# Design review: a minibinder against a Chlamydia cyclic nucleotide-binding domain-containing protein

The site on this Chlamydia cyclic nucleotide-binding domain-containing protein posed a problem of mixed chemistry. Proline and aromatic rings lay among arginines, lysines and acidic residues, so a binder had to cover nonpolar surface while accommodating charges that are costly to remove from water.

Target sequence: MRSALHLQHLRHFHNHGSILFENLLTIKDCFLLETKLQNFIAKASKTIDTVRWRENIFRSMPEIYTVVRKRRLDFFAAELVHRPKLSLVRDLWVFPGEEILEGEEDCMLFLLLSGDRAGSGIFFTGPYPSDLYELEKGTTGLLLAFSSVGIPVI

Starting minibinder, 90 residues: DSDSSSSDDGNVWSVSEGYSSSSSSSASALQSPSTQRKFVRSVLKILKDDGATEEELEEELEDLYQYLSGWKGGLSYKEIKKVFKEFLKQ

A model of the two together, with the target as the first chain:
């Protein structure tokens, strides 16, 4: 199926501001991302404050870009918020139990990279859904933010 | 090395003790055309190793262009396509 999301997914997202998908990533994707993130952080931690060294890793780690594109995560985000196209503009590696802060981007995606639910993802707008917070507590995750890139001004 | 062929052993961007590329914030990593070309090659290699056909790789070039166009001095589509054609010859 060349799928757009089904109507029931769009309706759920509209009604709740969030939606959980299981098996959004494969276990292989999760292992690749977590391994690369661990290596990146092991090298980065010495001179940068805690948040900044974990932010916008995708600009140095093409694996984040390729997983987003291969799994059509940007395409799903765009459909959920009724935009023709969104692009990944920010990421943050989130440690287990850290608070997921609201961003100004058009759609957020929190990917679960470890634990029993590895490969699941929560798309959301606005605050991270409090009823899904327990999923975040048990796992290392990668927060992705999607926005319309600037439209050329003529 | 900003040209068509890049060597990881090149003295400008080789792994050296004077340049700590792996530990910097990612915010500035894609500011140069040379770094952007390397990013494009890395994406193509990752996708090809994951089983992408030549047609699927070519289809990705437009999205790479749009992604990189958010950076000051981003590569043109023509420049990205040149990197792609060179990639296919390897």
């Amino acid at each position: 199926m060349r799928s757009a999301l089904h109507l029931q997914h769009l309706r759920h997202f509209h009604n709740h501001g969030s939606i959980l998908f299981e098996n959004l990533l494969t276990i292989k994707d999760c292992f690749l991302l977590e391994t690369k993130l661990q290596n990146f952080i092991a090298k980065a931690s010495k001179t940068i404050d805690t948040v900044r060294w974990r932010e916008n890793i995708f600009r140095s780690m093409p694996e984040i870009y390729t997983v987003v594109r291969k799994r059509r995560l940007d395409f799903f985000a765009a459909e959920l918020v009724h935009r023709p196209k969104l692009s990944l503009v920010r990421d943050l590696w989130v440690f287990p139990g850290e608070e997921i802060l609201e961003g100004e981007e058009d759609c957020m995606l929190f990917l679960l990279l470890s634990g029993d639910r590895a490969g699941s993802g929560i798309f959301f707008t606005g605050p991270y859904p409090s009823d899904l917070y327990e999923l975040e507590k048990g796992t290392t995750g990668l927060l992705l933010a999607f926005s319309s890139v600037g439209i050329p001004v003529i | 090395d900003s040209d068509s062929s890049s060597s990881d052993d090149g003295n400008v961007w080789s792994v050296s003790e004077g340049y700590s590329s792996s530990s910097s914030s990612s915010a500035s990593a894609l500011q140069s055309p040379s770094t952007q070309r390397k990013f494009v090659r890395s994406v193509l290699k990752i996708l090809k190793d994951d089983g992408a056909t030549e047609e699927e790789l070519e289809e990705e070039l437009e999205d790479l262009y749009q992604y990189l166009s958010g950076w000051k001095g981003g590569l043109s589509y023509k420049e990205i396509k040149k990197v792609f054609k060179e990639f296919l010859k390897q």

All structures and binding outcomes here were computed, and none was checked by experiment.

In the starting model, F39, S42, V43, I46 and L47 of binder helix 3 covered a helical patch formed by target P62, E63, Y65 and T66. Binder helix 4 set L64 and Y67 against target Y65 and paired E60 and D63 with target R69. Each candidate was compared with the incumbent, the best design up to that point.

## 1. L30Y

L30, in binder helix 2, rested against target R59. The prediction for L30Y on the target: a probable wash. The tyrosine made no lasting contact and the binder shifted, suggesting that the leucine's contact was dispensable in this background. The starting design remained the incumbent.

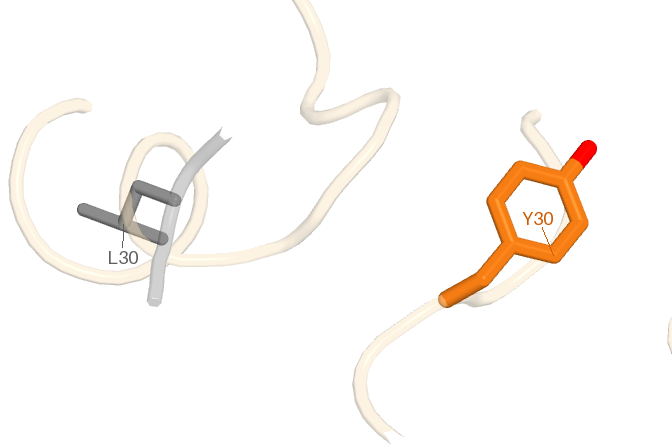
L30Y, with the old binder overlaid on the new pose, the old side chain gray and the new one orange; target residues, blue in close-ups, were too distant to draw. In every panel, a dashed line is a polar contact in that particular model; the text goes by what most predictions agree on, which may be fewer bonds.

## 2. G73N

G73 lay in a binder loop, with no persistent target contact. Relative to the incumbent, G73N was predicted to be neutral for binding. The pose moved, but the asparagine also stayed unengaged, which probably explained the indifference. The substitution was not kept.

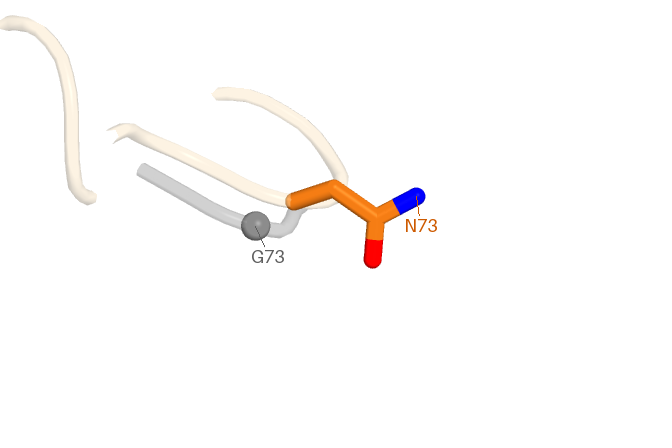
G73N, with no target residue near enough to draw.

## 3. I46K

I46, in binder helix 3, nestled against target P62, E63 and T66. The model flagged I46K as probably looser than the incumbent. The candidate could not be placed on the target with confidence. Although lysine might in principle pair with E63, the likelier effect was to replace useful nonpolar packing with a charge that was costly to bury. I46 stayed.

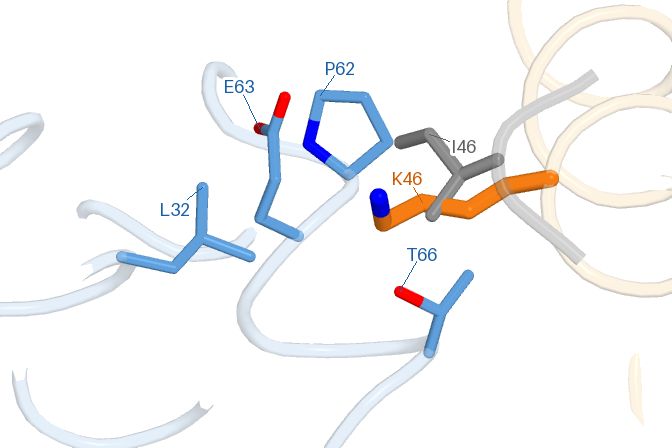
I46K, with target L32, P62, E63 and T66.

## 4. D63F

D63, in binder helix 4, lay against target R69 and formed salt bridges with R69 and K85. The modeled complex suggested that D63F greatly tightened binding versus the incumbent.

The phenylalanine packed against both of those target residues, while the binder shifted and its D50 stopped packing against target K70. Arginine and lysine carry their charges on long hydrocarbon stems, and covering these with a ring plausibly repaid more than water-exposed salt bridges had. This candidate became the incumbent.

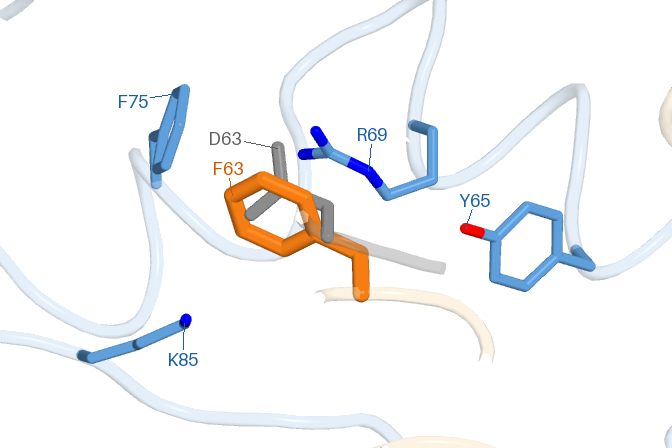
D63F, with target Y65, R69, F75 and K85.

## 5. A27E

A27, in binder helix 2, had no regular contact with the target. The computed verdict for A27E: probable improvement.

The glutamate formed a hydrogen bond to target N56 and a salt bridge with target R59. The pose adjusted, and binder Q66 lost its hydrogen bond to target K85. The longer, acidic side chain apparently reached polar partners that alanine could not. A27E was carried forward alongside D63F.

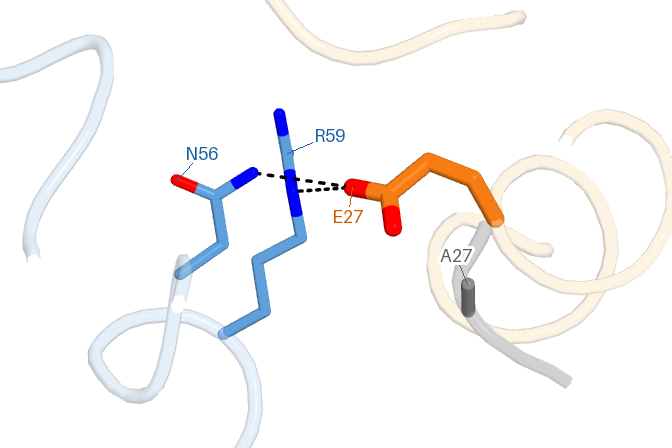
A27E, with target N56 and R59 and the old binder overlaid on the new pose.

## 6. W71E

W71, in a binder loop, leaned on target F58 and R59. Relative to the incumbent, W71E was predicted to be detrimental to binding.

The glutamate stayed against R59 and formed a salt bridge with it, but lost F58. In the shifted pose, binder A29 met target S60, and binder Y67 gained a backbone hydrogen bond to R59. These additions seemingly could not replace the broad packing surface of the indole ring. W71 was retained.

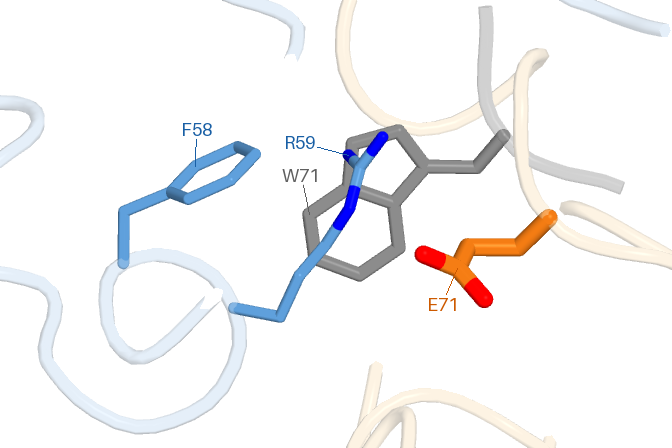
W71E, with target F58 and R59.

## 7. F63D

In the incumbent, F63 of binder helix 4 packed against target R69. F63D, a return to the starting residue, was flagged in the prediction as probably much looser.

The salt bridges to target R69 and K85 returned, while the pose moved and binder L64 lost its backbone hydrogen bond to target Y65. This supported the inference that aromatic packing suited the position better than charge pairing, with or without binder E27. F63 stayed.

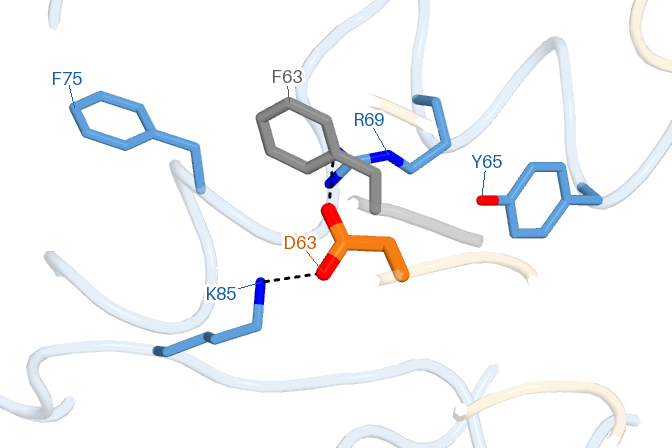
F63D, with target Y65, R69, F75 and K85.

## 8. S42W

S42, in binder helix 3, sat against target P62. Modeling suggested that S42W greatly loosened binding versus the incumbent. No reliable binding arrangement emerged, so the tryptophan's contacts were unknown. Its bulk may have been too great for a spot where the helix approached the proline closely. The substitution was dropped.

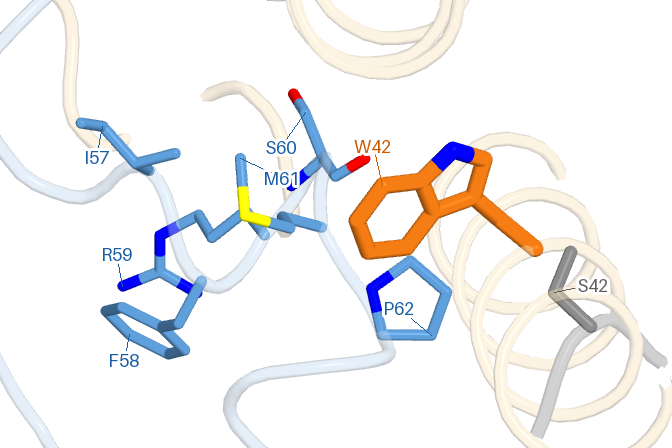
S42W overlaid on the earlier design's pose, with target I57, F58, R59, S60, M61 and P62.

## 9. W71P

The binder's loop residue W71 still covered target F58 and R59. The prediction for W71P on the target: probable impairment.

Proline held no stable contact there. The binder shifted, bringing its E62 and Y65 against target I154 and restoring the hydrogen bond from its Q66 to target K85. As with glutamate, losing the indole's packing was a likely cause, and proline may also have constrained the loop. The incumbent stood.

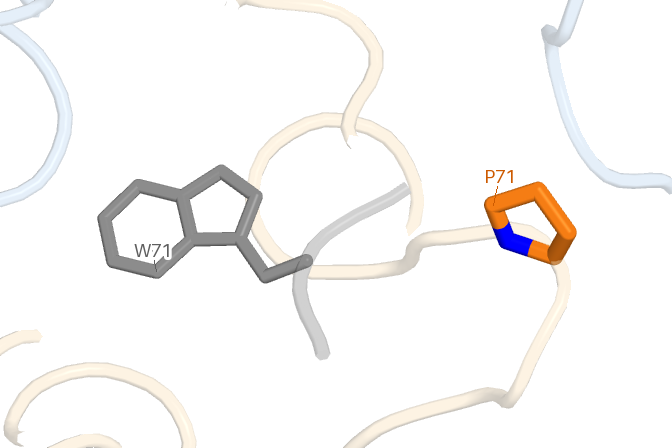
W71P, with the old binder overlaid on the new pose and no target residue within drawing range.

## 10. S42D

S42 of binder helix 3 touched target P62. Relative to the incumbent, S42D was expected to be beneficial for binding.

The aspartate kept the P62 contact without forming a salt bridge. As the pose shifted, binder Y67 left target F58, packed against target R69 and S87, and formed a hydrogen bond to target D74. Aspartate was presumably compact enough to fit where tryptophan was not. The gain may have come through Y67, although the local contacts did not explain that rearrangement. S42D joined A27E+D63F in the incumbent.

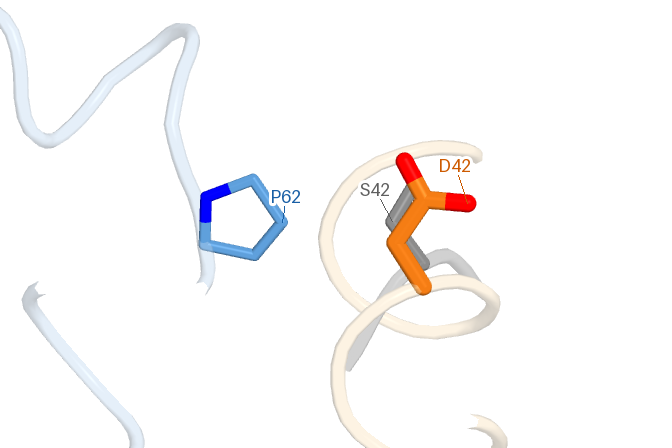
S42D, with target P62.

## 11. D50N

D50, in binder helix 3, by now only grazed target K70. The model flagged D50N as probably looser than the incumbent.

The asparagine had no sustained contact, and the binder adopted a different pose. Because the substitution removed a charge while nearly preserving size, longer-range attraction may have mattered. Consistent with this, D50 had formed salt bridges with target K28 and K70 in the starting model. D50 was kept.

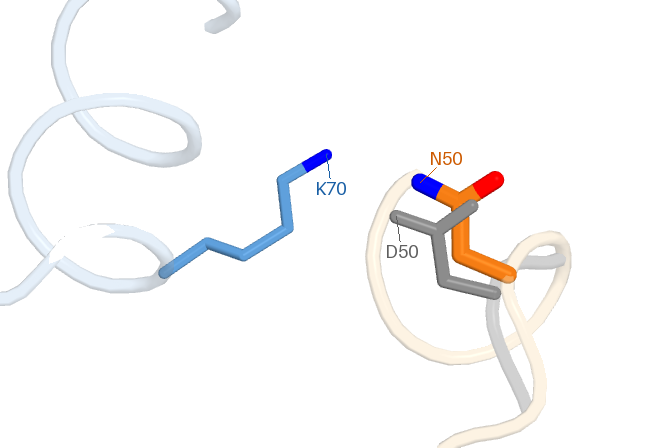
D50N, with target K70.

## 12. L30V

L30, in binder helix 2, made only glancing contact with target R59 and S60. The modeled complex suggested that L30V loosened binding substantially versus the incumbent.

Valine packed against R59, but within a different pose, and that contact did not explain the loss. Tyrosine had been tolerated without any lasting contact, albeit in an earlier background, so one possibility was that valine's β-branching disturbed the helix. L30 stayed.

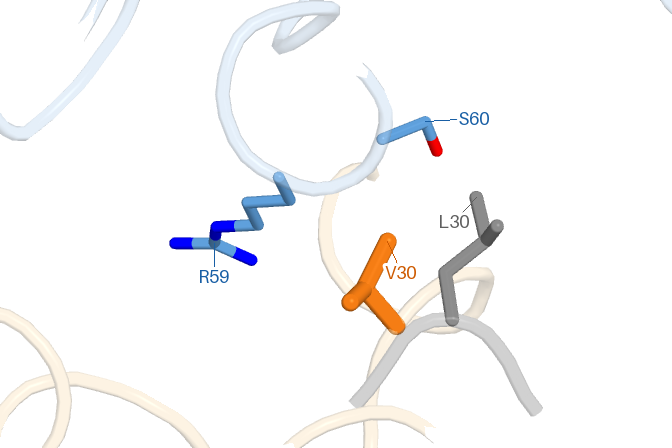
L30V, with target R59 and S60.

## 13. S14Y

S14 occupied a binder loop and had no consistent target partner. The computed verdict for S14Y: a probable wash. The pose shifted, but tyrosine found no steady partner either, suggesting that an added ring offered little without a surface to settle on. The substitution was not adopted.

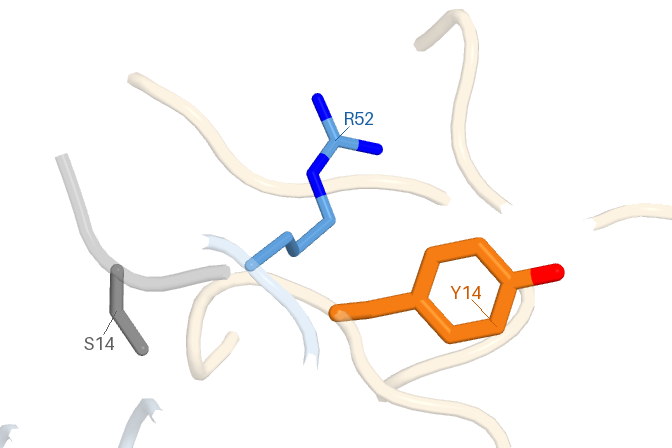
S14Y, with target R52 and the old binder overlaid on the new pose.

## 14. Y19W

Y19, in binder helix 1, made no enduring contact with the target. Relative to the incumbent, Y19W was predicted to be detrimental to binding.

Tryptophan made none either, but the binder moved. Its Y67 returned to target F58, giving up the packing on target R69 and the hydrogen bond to target D74, and its Q66 lost a hydrogen bond to target S87. The penalty thus appeared indirect, perhaps arising from altered packing within the binder. Y19 was retained.

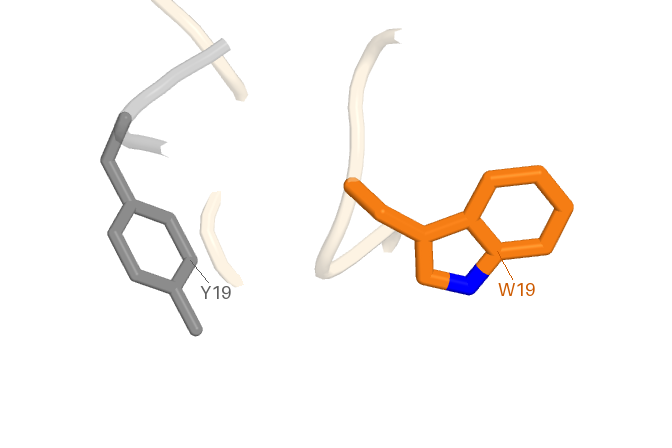
Y19W, with the old binder overlaid on the new pose and no target residue close enough to show.

## 15. S16N

S16, also in binder helix 1, lacked a steady target contact. The model flagged S16N as probably looser than the incumbent.

The asparagine remained unengaged. In the shifted pose, binder Y67 again fell back to target F58, losing target R69, D74 and S87. The resemblance to Y19W suggested that helix 1 influenced how helix 4 was seated, though the contacts did not show how. S16 stayed.

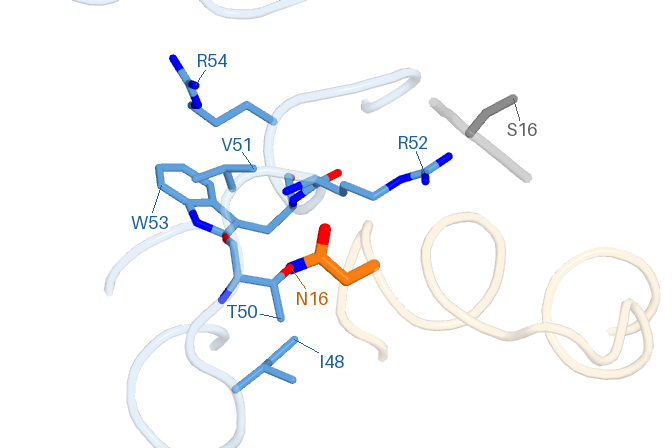
S16N, with target I48, T50, V51, R52, W53 and R54 and the old binder overlaid on the new pose.

## The final design and what the target wanted

The best design was candidate 10, carrying A27E+S42D+D63F. It was predicted to bind far better than the starting design, and its interface was modeled with confidence.

Final sequence: DSDSSSSDDGNVWSVSEGYSSSSSSSESALQSPSTQRKFVRDVLKILKDDGATEEELEEELEFLYQYLSGWKGGLSYKEIKKVFKEFLKQ

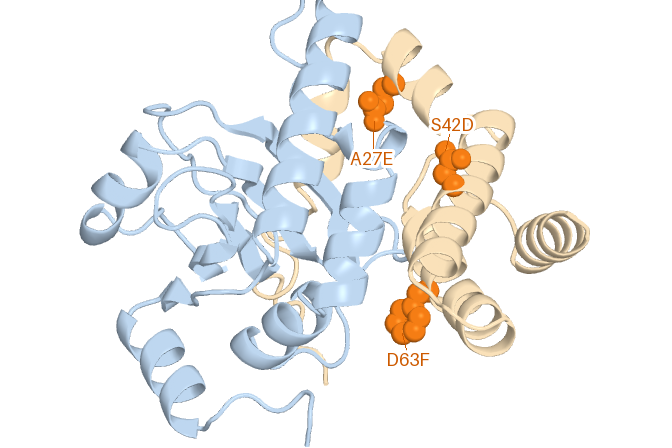
The whole final complex, with the target pale blue, the binder pale orange and the side chains of A27E+S42D+D63F as orange spheres.

The predictions favored a nonpolar center, with binder F39, V43, I46, L47 and L64 covering target P62, Y65 and T66. Of these binder positions, only 46 was varied. Beside them, position 42 called for a compact side chain against target P62, and aspartate did best among those tried.

Around that center, the models favored aromatic rings against the target's arginines: binder F63 on target R69 and F75, and binder W71 on target F58 and R59. At both positions an acid fared worse despite forming a salt bridge. Binder Y67 packed against target Y65, R69, S87 and L88 and hydrogen-bonded to target D74, though no substitution tested it directly.

Acids appeared useful where they supplemented this packing, with binder E27 paired to target R59, the unvaried binder E60 paired to target R69, and binder D50 near target K70. The predictions argued against lysine at binder position 46, tryptophan at 42, proline at 71, asparagine at 50 and valine at 30. They also counseled caution in binder helix 1, where S16N and Y19W weakened predicted binding without any steady target contact of their own.